# Design review: an antibody Fv against quinol monooxygenase YgiN

Target, YgiN from Flavobacteriaceae: MEKVIIAQISVQASKTEAFLKLAKTMVAQSNAEAGCLQYRLLNEVDKETEFLFHEKYVNAEAIEIHNASEHFLDFVKNITPLLAKEPIIEVF

Starting Fv: VH: EVQLVESGGGLVQPGGSLRLSCAASGFTSGFYELHWVRQAPGKGLEWVAYIYLILKETDYADSVKGRFTISADTSKNTAYLQMNSLRAEDTAVYYCSRGLFLEGKPGPLAYWGQGTLVTVSS VL: DIQMTQSPSSLSASVGDRVTITCRASQAIDDELAWYQQKPGKAPKLLIYAADTLQSGVPSRFSGSGSGTDFTLTISSLQPEDFATYYCQSYYSSYTFGQGTKVEIK

In silico complex, binder last:
Amino acid sequence: MEKVIIAQISVQASKTEAFLKLAKTMVAQSNAEAGCLQYRLLNEVDKETEFLFHEKYVNAEAIEIHNASEHFLDFVKNITPLLAKEPIIEVF
Amino acid sequence: EVQLVESGGGLVQPGGSLRLSCAASGFTSGFYELHWVRQAPGKGLEWVAYIYLILKETDYADSVKGRFTISADTSKNTAYLQMNSLRAEDTAVYYCSRGLFLEGKPGPLAYWGQGTLVTVSS
Amino acid sequence: DIQMTQSPSSLSASVGDRVTITCRASQAIDDELAWYQQKPGKAPKLLIYAADTLQSGVPSRFSGSGSGTDFTLTISSLQPEDFATYYCQSYYSSYTFGQGTKVEIK
């Protein structure tokens, strides 16, 4: 059963360029995963520091593989100091 | 909103083992730390360990290093404290707590469970 | 590890009194200092973090000050519900609590 993830990310005002560099790499690497059907990064209109990841996976196992991947773990480690507040992550 | 429930306390002999659980609810991401803090009867608070859930990065107080192991099951939003080689001085109420996220760095302990009692006695 | 020393270890005061509790860190911890209140049989409750920032829902009679090594918790007008033990805690690189200050109401 396909699964959708929505991750809302708020970035510190001075850190958006650093975040985007890392996030663009993350988008590319996530879309290369066999179980990842879609991995998109969006920016909220008129809120330069507010981002959304819209992700789709073939099933729940594909999400577990994604969450264990080196690129996911590296991304999380490197963006944590760039965040303004705790991300909001929802699975559907 | 955020709720923390500890379990697994009880009576154990010196040298024994026990595993505590901390079930968290109201969680929206793994970008936070779960901590164990203990309080011996009539004594003050002592920090024991934390785990940063999303990365499973851990640290321990010197008094428990090598004897206690903190781990997590992110699918269940639960952290565990495996306590080995228990000593009488480990007798305490063990609290699970969640730290605040403060602009990309660790923060104070804002959410607390009710505690679970561990008694190490012959 | 950072050592946190609280003073006094206990005090008695009357309702309406101004109460001051101090906390000293063994090394500089910037403003990464929290204050907690604990009542008998209950878990601690966060009052103040970042040395002087009041946690949501905490009465304005509580205030914090200090930076570096010397920190103060003040209760401007003691209320009956403020009978408790108060702890400072460093969260700078490590997590260390002071030994506590018991506040008793006369």

The site runs from a helical stretch (F72 to P81) through a loop (L83 to P87) to strand residue I89, with Q12 alongside. The starting Fv meets it with all three heavy-chain CDRs. H: and L: mark the heavy and light chains, each numbered sequentially; target residues have no prefix.

Every structure and binding outcome here is a computed prediction, with no measurement behind it. Each mutant is built on and compared with the incumbent, the best design so far.

## 1. H:S29Y and H:R98H

In CDR-H1, H:S29 hydrogen-bonds to E86 and lies against P87 and I89; in CDR-H3, H:R98 forms a salt bridge with E86. It would seem that these mutations lower predicted affinity. The tyrosine touches N67 instead, and the histidine offers E86 only a hydrogen bond. Either change could be responsible.

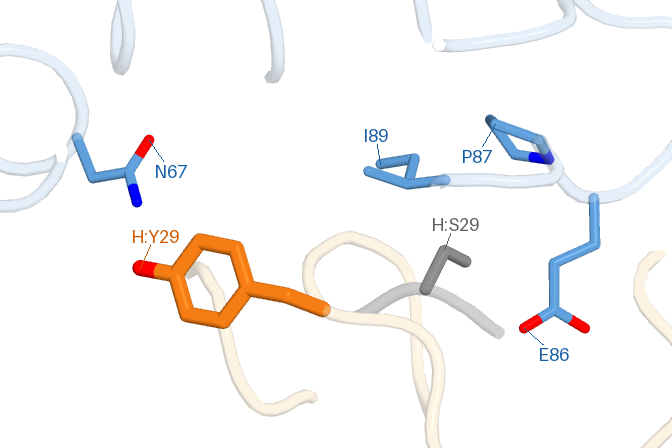
H:S29Y near N67, E86, P87 and I89, with the old side chain gray, the new one orange and target residues blue. Each close-up shows one of several predicted models, with close polar atoms joined by dashes; the description keeps to bonds found in a majority of the models.

## 2. H:F101D and H:E103V

In CDR-H3, H:F101 rests on T80, L83, K85 and E86, while H:E103 grazes Q12, L83 and A84. Predicted binding goes down sharply with this pair. No reliable pose emerges. Replacing a ring with a carboxylate beside E86 plausibly costs packing and adds repulsion, though the valine may contribute.

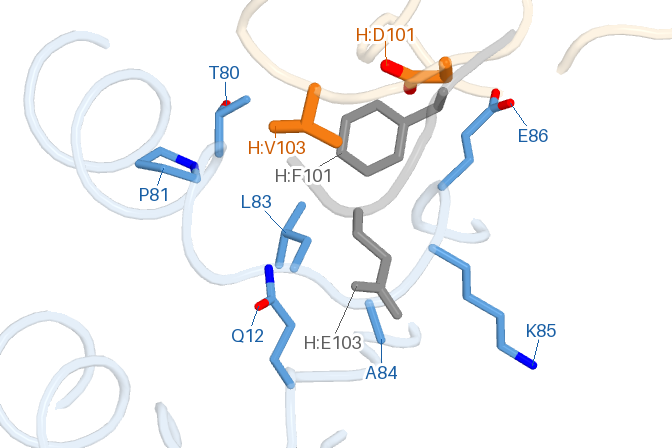
H:F101D and H:E103V laid onto the incumbent's pose, near T80 and L83 to E86.

## 3. H:F101W and H:G104F

These mutations enlarge the ring lying on T80 and the target loop, and replace H:G104, whose backbone hydrogen-bonds to that of L83. If both are introduced, the predicted verdict is impaired binding. The pose is uncertain; either added bulk could crowd CDR-H3.

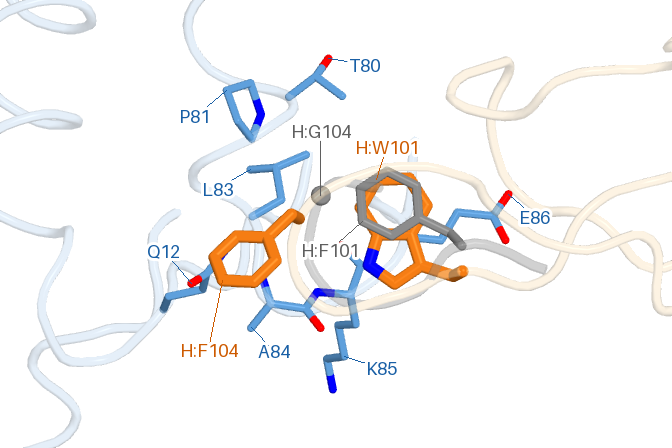
H:F101W and H:G104F near T80, P81 and L83 to E86.

## 4. H:S29G and H:F31V

H:S29 bonds to E86, and H:F31 covers the hydrophobic V76, L83 and P87. Against the incumbent, this mutant's predicted binding is judged much worse. It has no dependable pose, perhaps because CDR-H1 loses a hydroxyl and a ring together.

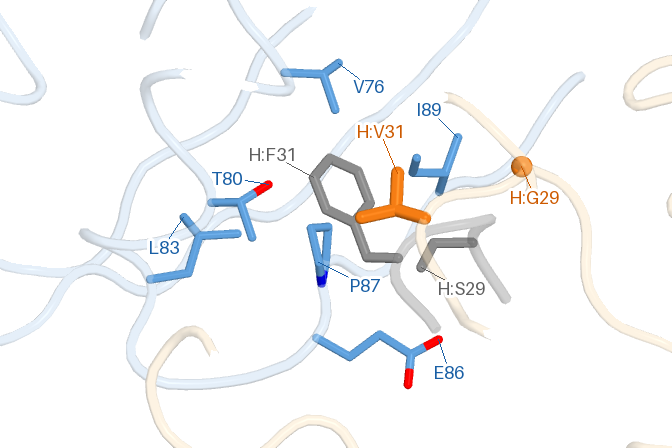
H:S29G and H:F31V near V76, L83, E86 and P87.

## 5. H:F101W and H:E103P

H:F101 lies across T80 and the target loop; H:E103 only brushes Q12, L83 and A84. It would seem that this pair raises predicted affinity, and it becomes the incumbent.

The tryptophan trades T80 for A84, and the proline skims Q12 and L83. The H:F31 contact with L83 disappears, as do the hydrogen bonds from H:Y52 to T80 and H:G104 to L83. The contacts alone do not explain the gain. Proline may stiffen CDR-H3, but neither mutation is isolated. Since tryptophan is acceptable here, suspicion in mutant 3 shifts to H:G104F.

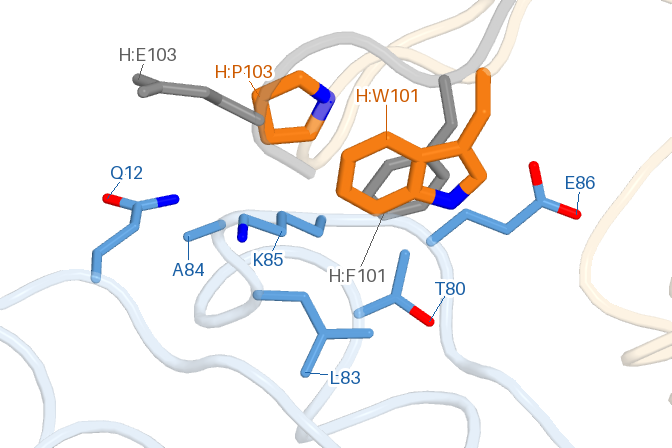
H:F101W and H:E103P near Q12, T80 and L83 to E86.

## 6. H:Y52N

H:Y52, in CDR-H2, now makes only glancing contact with T80. Note on this mutation: predicted binding falls steeply. Asparagine holds no lasting contact, and H:W101 loses A84. The ring may support neighboring binder loops more than its light target contact suggests.

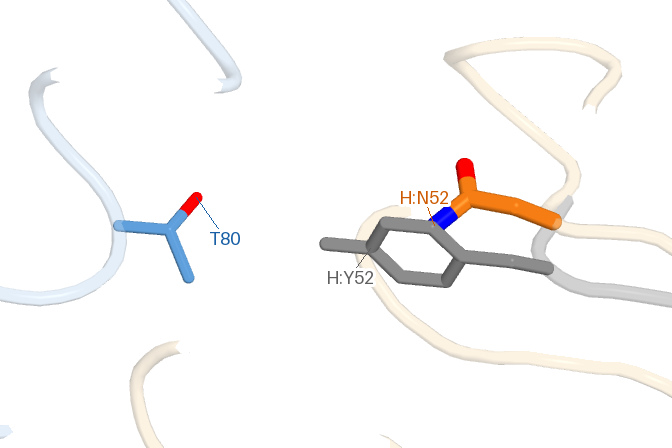
H:Y52N beside T80.

## 7. H:F31P and H:R98K

H:F31 now sits on V76, P87 and I89, and H:R98 pairs with E86. With both replaced, the computed verdict is severe impairment of binding. No trustworthy pose is found. Proline removes the ring and may distort CDR-H1, while lysine keeps the charge but has a shorter reach; their effects cannot be separated.

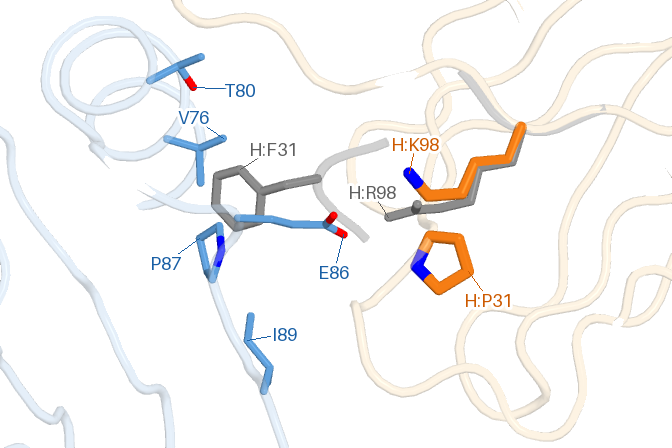
H:F31P and H:R98K laid onto the incumbent's pose, near V76, E86, P87 and I89.

## 8. H:R98H

Here the arginine bridging to E86 changes alone. Compared with the incumbent, the mutant is predicted to bind worse. Histidine, shorter and mostly uncharged, keeps no stable target contact, which suggests that the salt bridge matters.

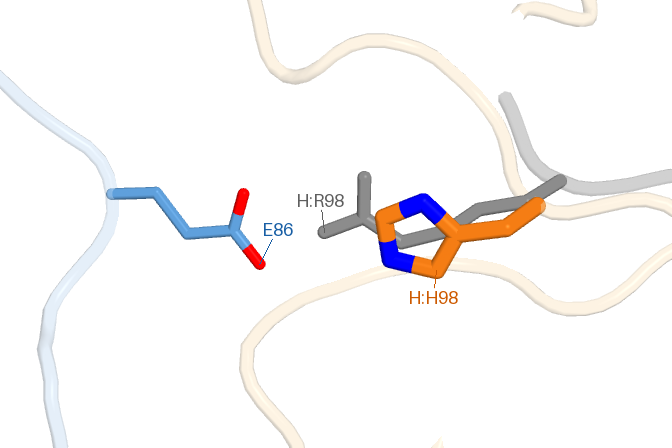
H:R98H beside E86.

## 9. H:S29H and H:R98P

Both original residues engage E86, and H:S29 also touches I89. It would seem that the mutations leave predicted affinity far lower. The pose cannot be trusted. Losing both partners of E86 is a likely cause, and proline may also disturb the base of CDR-H3.

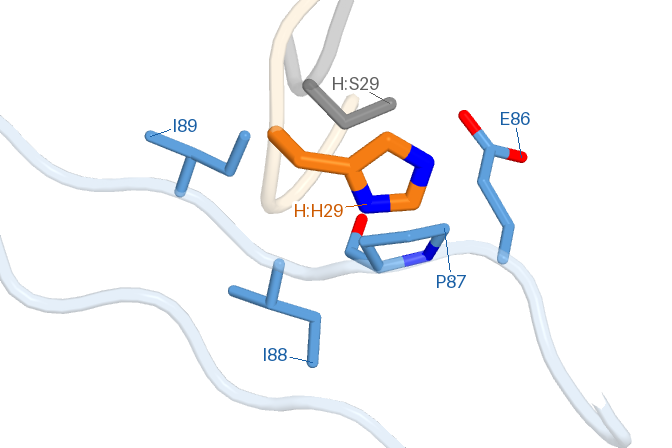
H:S29H laid onto the incumbent's pose, near E86 to I89.

## 10. H:Y32L and H:E57M

H:Y32 in CDR-H1 brushes E86, while H:E57 in CDR-H2 forms a salt bridge with K77 in this incumbent. Modelled binding goes down heavily. No convincing pose remains. Methionine cannot pair with the lysine's charge, but losing the tyrosine ring could matter as much.

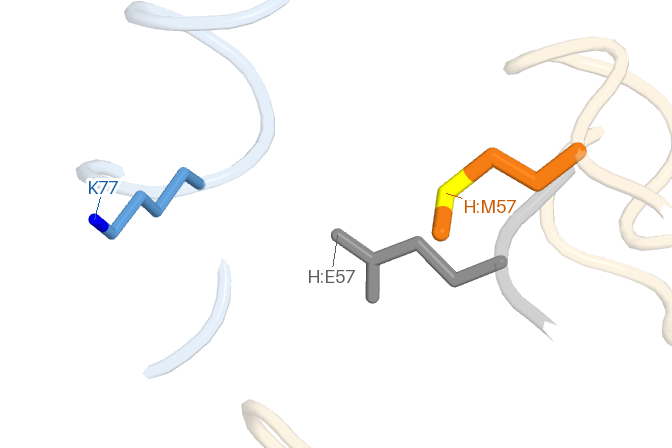
H:E57M beside K77.

## 11. H:F31W

H:F31 contacts V76, P87 and I89. If tryptophan is introduced, the predicted verdict for binding is essentially no change, and the incumbent stays. The indole gives up I89 and reaches I79, T80 and L83, so wider coverage brings no evident benefit in this background.

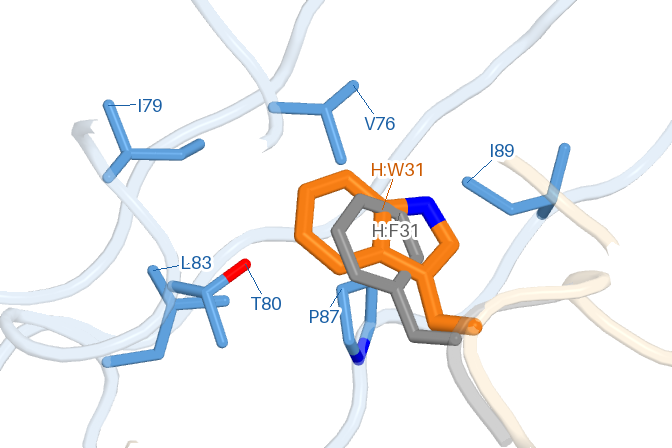
H:F31W among V76, I79, T80, L83, P87 and I89.

## 12. H:E33Y and H:Y52F

H:E33 in CDR-H1 has no persistent target contact, and H:Y52 grazes T80. Set against the incumbent, this mutant's predicted binding is judged better, and both mutations carry forward.

H:F52 settles onto T80 and H:P103 gains P81, while H:W101 loses A84. H:Y33 still does not engage the target. A less polar ring may suit the threonine's methyl group, or H:Y33 may reshape the binder internally; the credit cannot be divided.

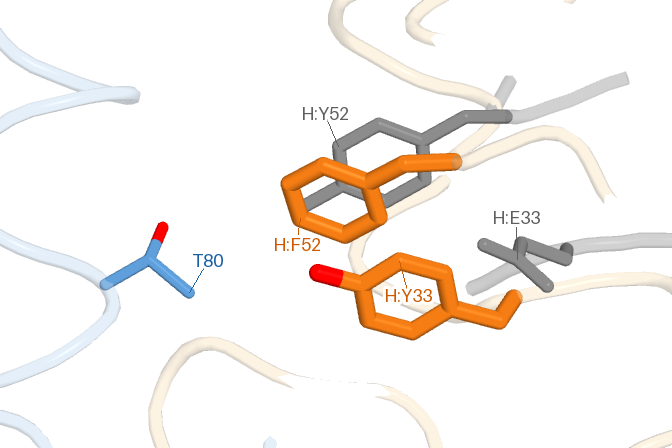
H:E33Y and H:Y52F, with T80.

## 13. H:F31W

The same mutation now enters the new incumbent, where H:F31 still touches V76, P87 and I89. It would seem to leave predicted affinity higher, and it is kept.

The indole covers V76, I79, L83 and P87, and H:W101 gains a hydrogen bond to the L83 backbone. The contrast with mutant 11 suggests that H:Y33 or H:F52, or both, help the larger ring seat productively.

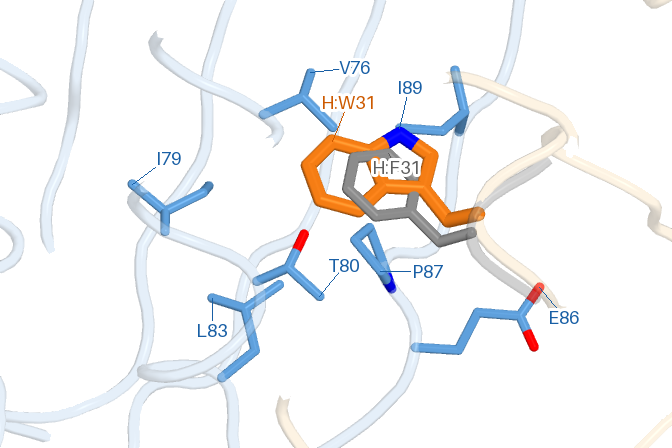
H:F31W among V76, I79, L83, P87 and I89.

## 14. H:L34I

H:L34, in CDR-H1, makes no regular target contact. Note on this swap: predicted binding stays about level, so leucine remains. Isoleucine does not engage the target either, as might be expected of a conservative change away from the interface.

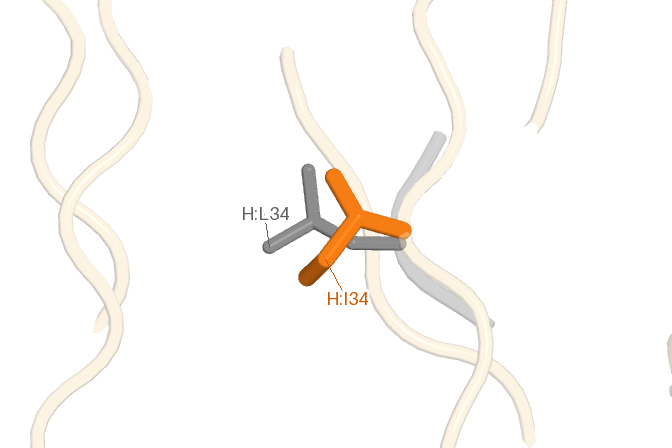
H:L34I, with no target residue close enough to draw.

## 15. H:W31Y

H:W31 spans V76, I79, L83 and P87. With tyrosine there, the modelled verdict is impaired binding. The smaller ring reverts to V76, P87 and I89, and H:W101 loses its bond to the L83 backbone. Tryptophan's reach toward I79 and L83 appears useful in this background.

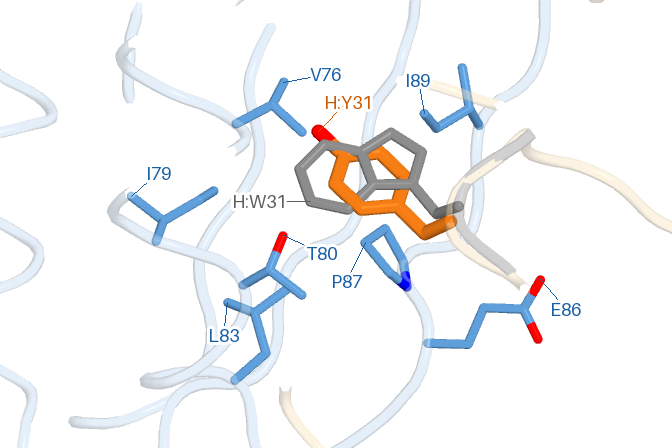
H:W31Y among V76, I79, L83, P87 and I89.

## 16. H:G104I

H:G104 now lightly touches T80 and P81. Beside the incumbent, this mutant's computed binding is judged far worse.

Isoleucine finds no lasting contact. H:F52 and H:W101 both leave T80, and the H:W101 bond to L83 breaks. New hydrogen bonds, from H:S29 to the P87 backbone and H:W31 to T80, do not compensate, nor does H:W31 reaching I89. CDR-H3 probably needs glycine's small size or backbone freedom here.

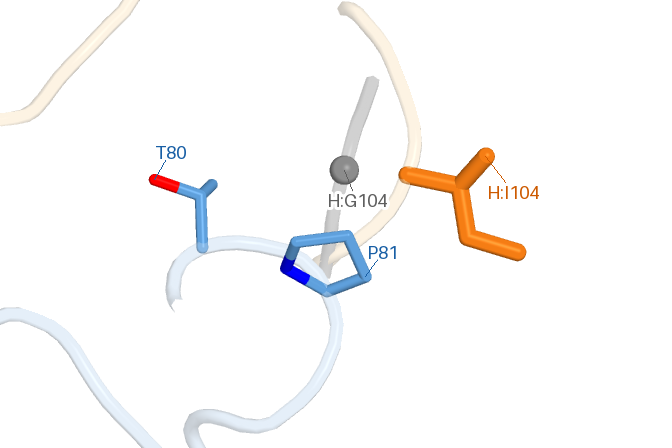
H:G104I beside T80 and P81.

## 17. H:L34I and L:Q55A

Neither H:L34 nor L:Q55, in CDR-L2, holds a contact with the target. It would seem that the pair leaves predicted affinity roughly where it was, and neither is adopted. Both replacements also stay clear of the target, which likely explains the indifference.

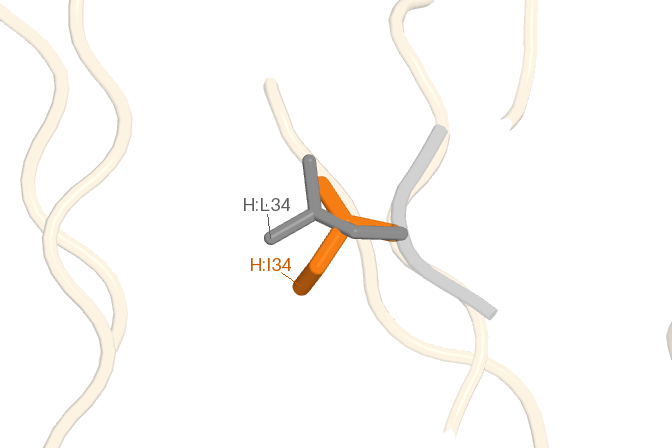
H:L34I, with no target residue near enough to show.

## 18. H:I54V and H:G104M

H:I54 in CDR-H2 rests against F72 and V76, and H:G104 skims T80 and P81. Predicted binding goes down greatly with these mutations. Valine keeps both contacts and methionine meets P81, but H:W101 again loses its bond to L83. Given mutant 16, replacing the glycine is the likelier cause, although valine is not tested alone.

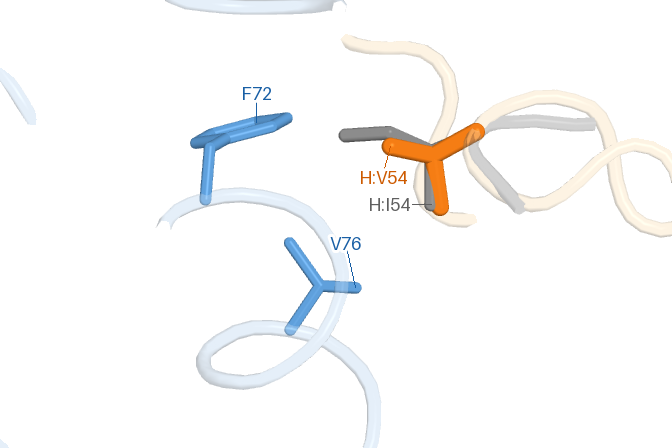
H:I54V beside F72 and V76.

## The resulting design

The overall best is mutant 13, carrying H:F31W, H:E33Y, H:Y52F, H:F101W and H:E103P. It is predicted to bind far better than the starting Fv, and its interface is modelled with confidence.

Final Fv: VH: EVQLVESGGGLVQPGGSLRLSCAASGFTSGWYYLHWVRQAPGKGLEWVAYIFLILKETDYADSVKGRFTISADTSKNTAYLQMNSLRAEDTAVYYCSRGLWLPGKPGPLAYWGQGTLVTVSS VL: DIQMTQSPSSLSASVGDRVTITCRASQAIDDELAWYQQKPGKAPKLLIYAADTLQSGVPSRFSGSGSGTDFTLTISSLQPEDFATYYCQSYYSSYTFGQGTKVEIK

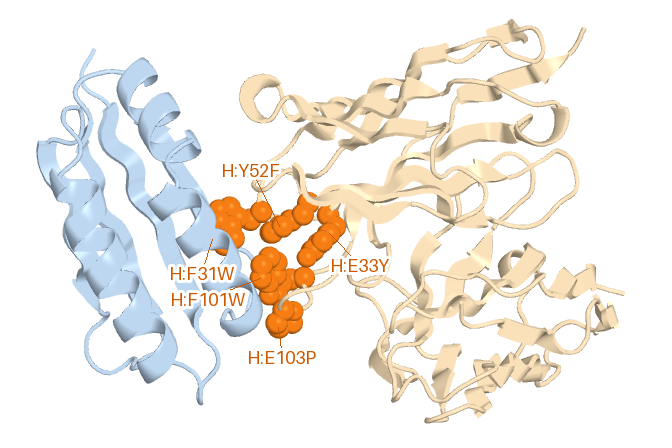
The final complex, with the target pale blue, the binder pale orange and side chains that differ from the start as orange spheres.

## What this target wants

The predictions favor aromatic rings over the region where the helix meets the loop. Tryptophan at H:31 covers V76, I79, L83 and P87, though its advantage appears only with H:Y33 and H:F52 present. Phenylalanine at H:52 sits on T80. Tryptophan at H:101 lies along T80, L83, K85 and E86 and bonds to the L83 backbone, with its companion mutation H:P103 against P81.

On the helix, aliphatic H:I54 and H:L55 cover F72, L73, V76 and K77, although neither is varied alone. At E86, the predictions favor the long, positive H:R98, joined by a hydrogen bond from the small H:S29.

They disfavor giving up that arginine, losing the ring at H:31, H:52 or H:101, and replacing H:G104 with anything bulky, though the evidence on ring loss at H:31 and H:101 comes only from paired mutations. The swaps tried at H:34 and L:55 offer no predicted gain.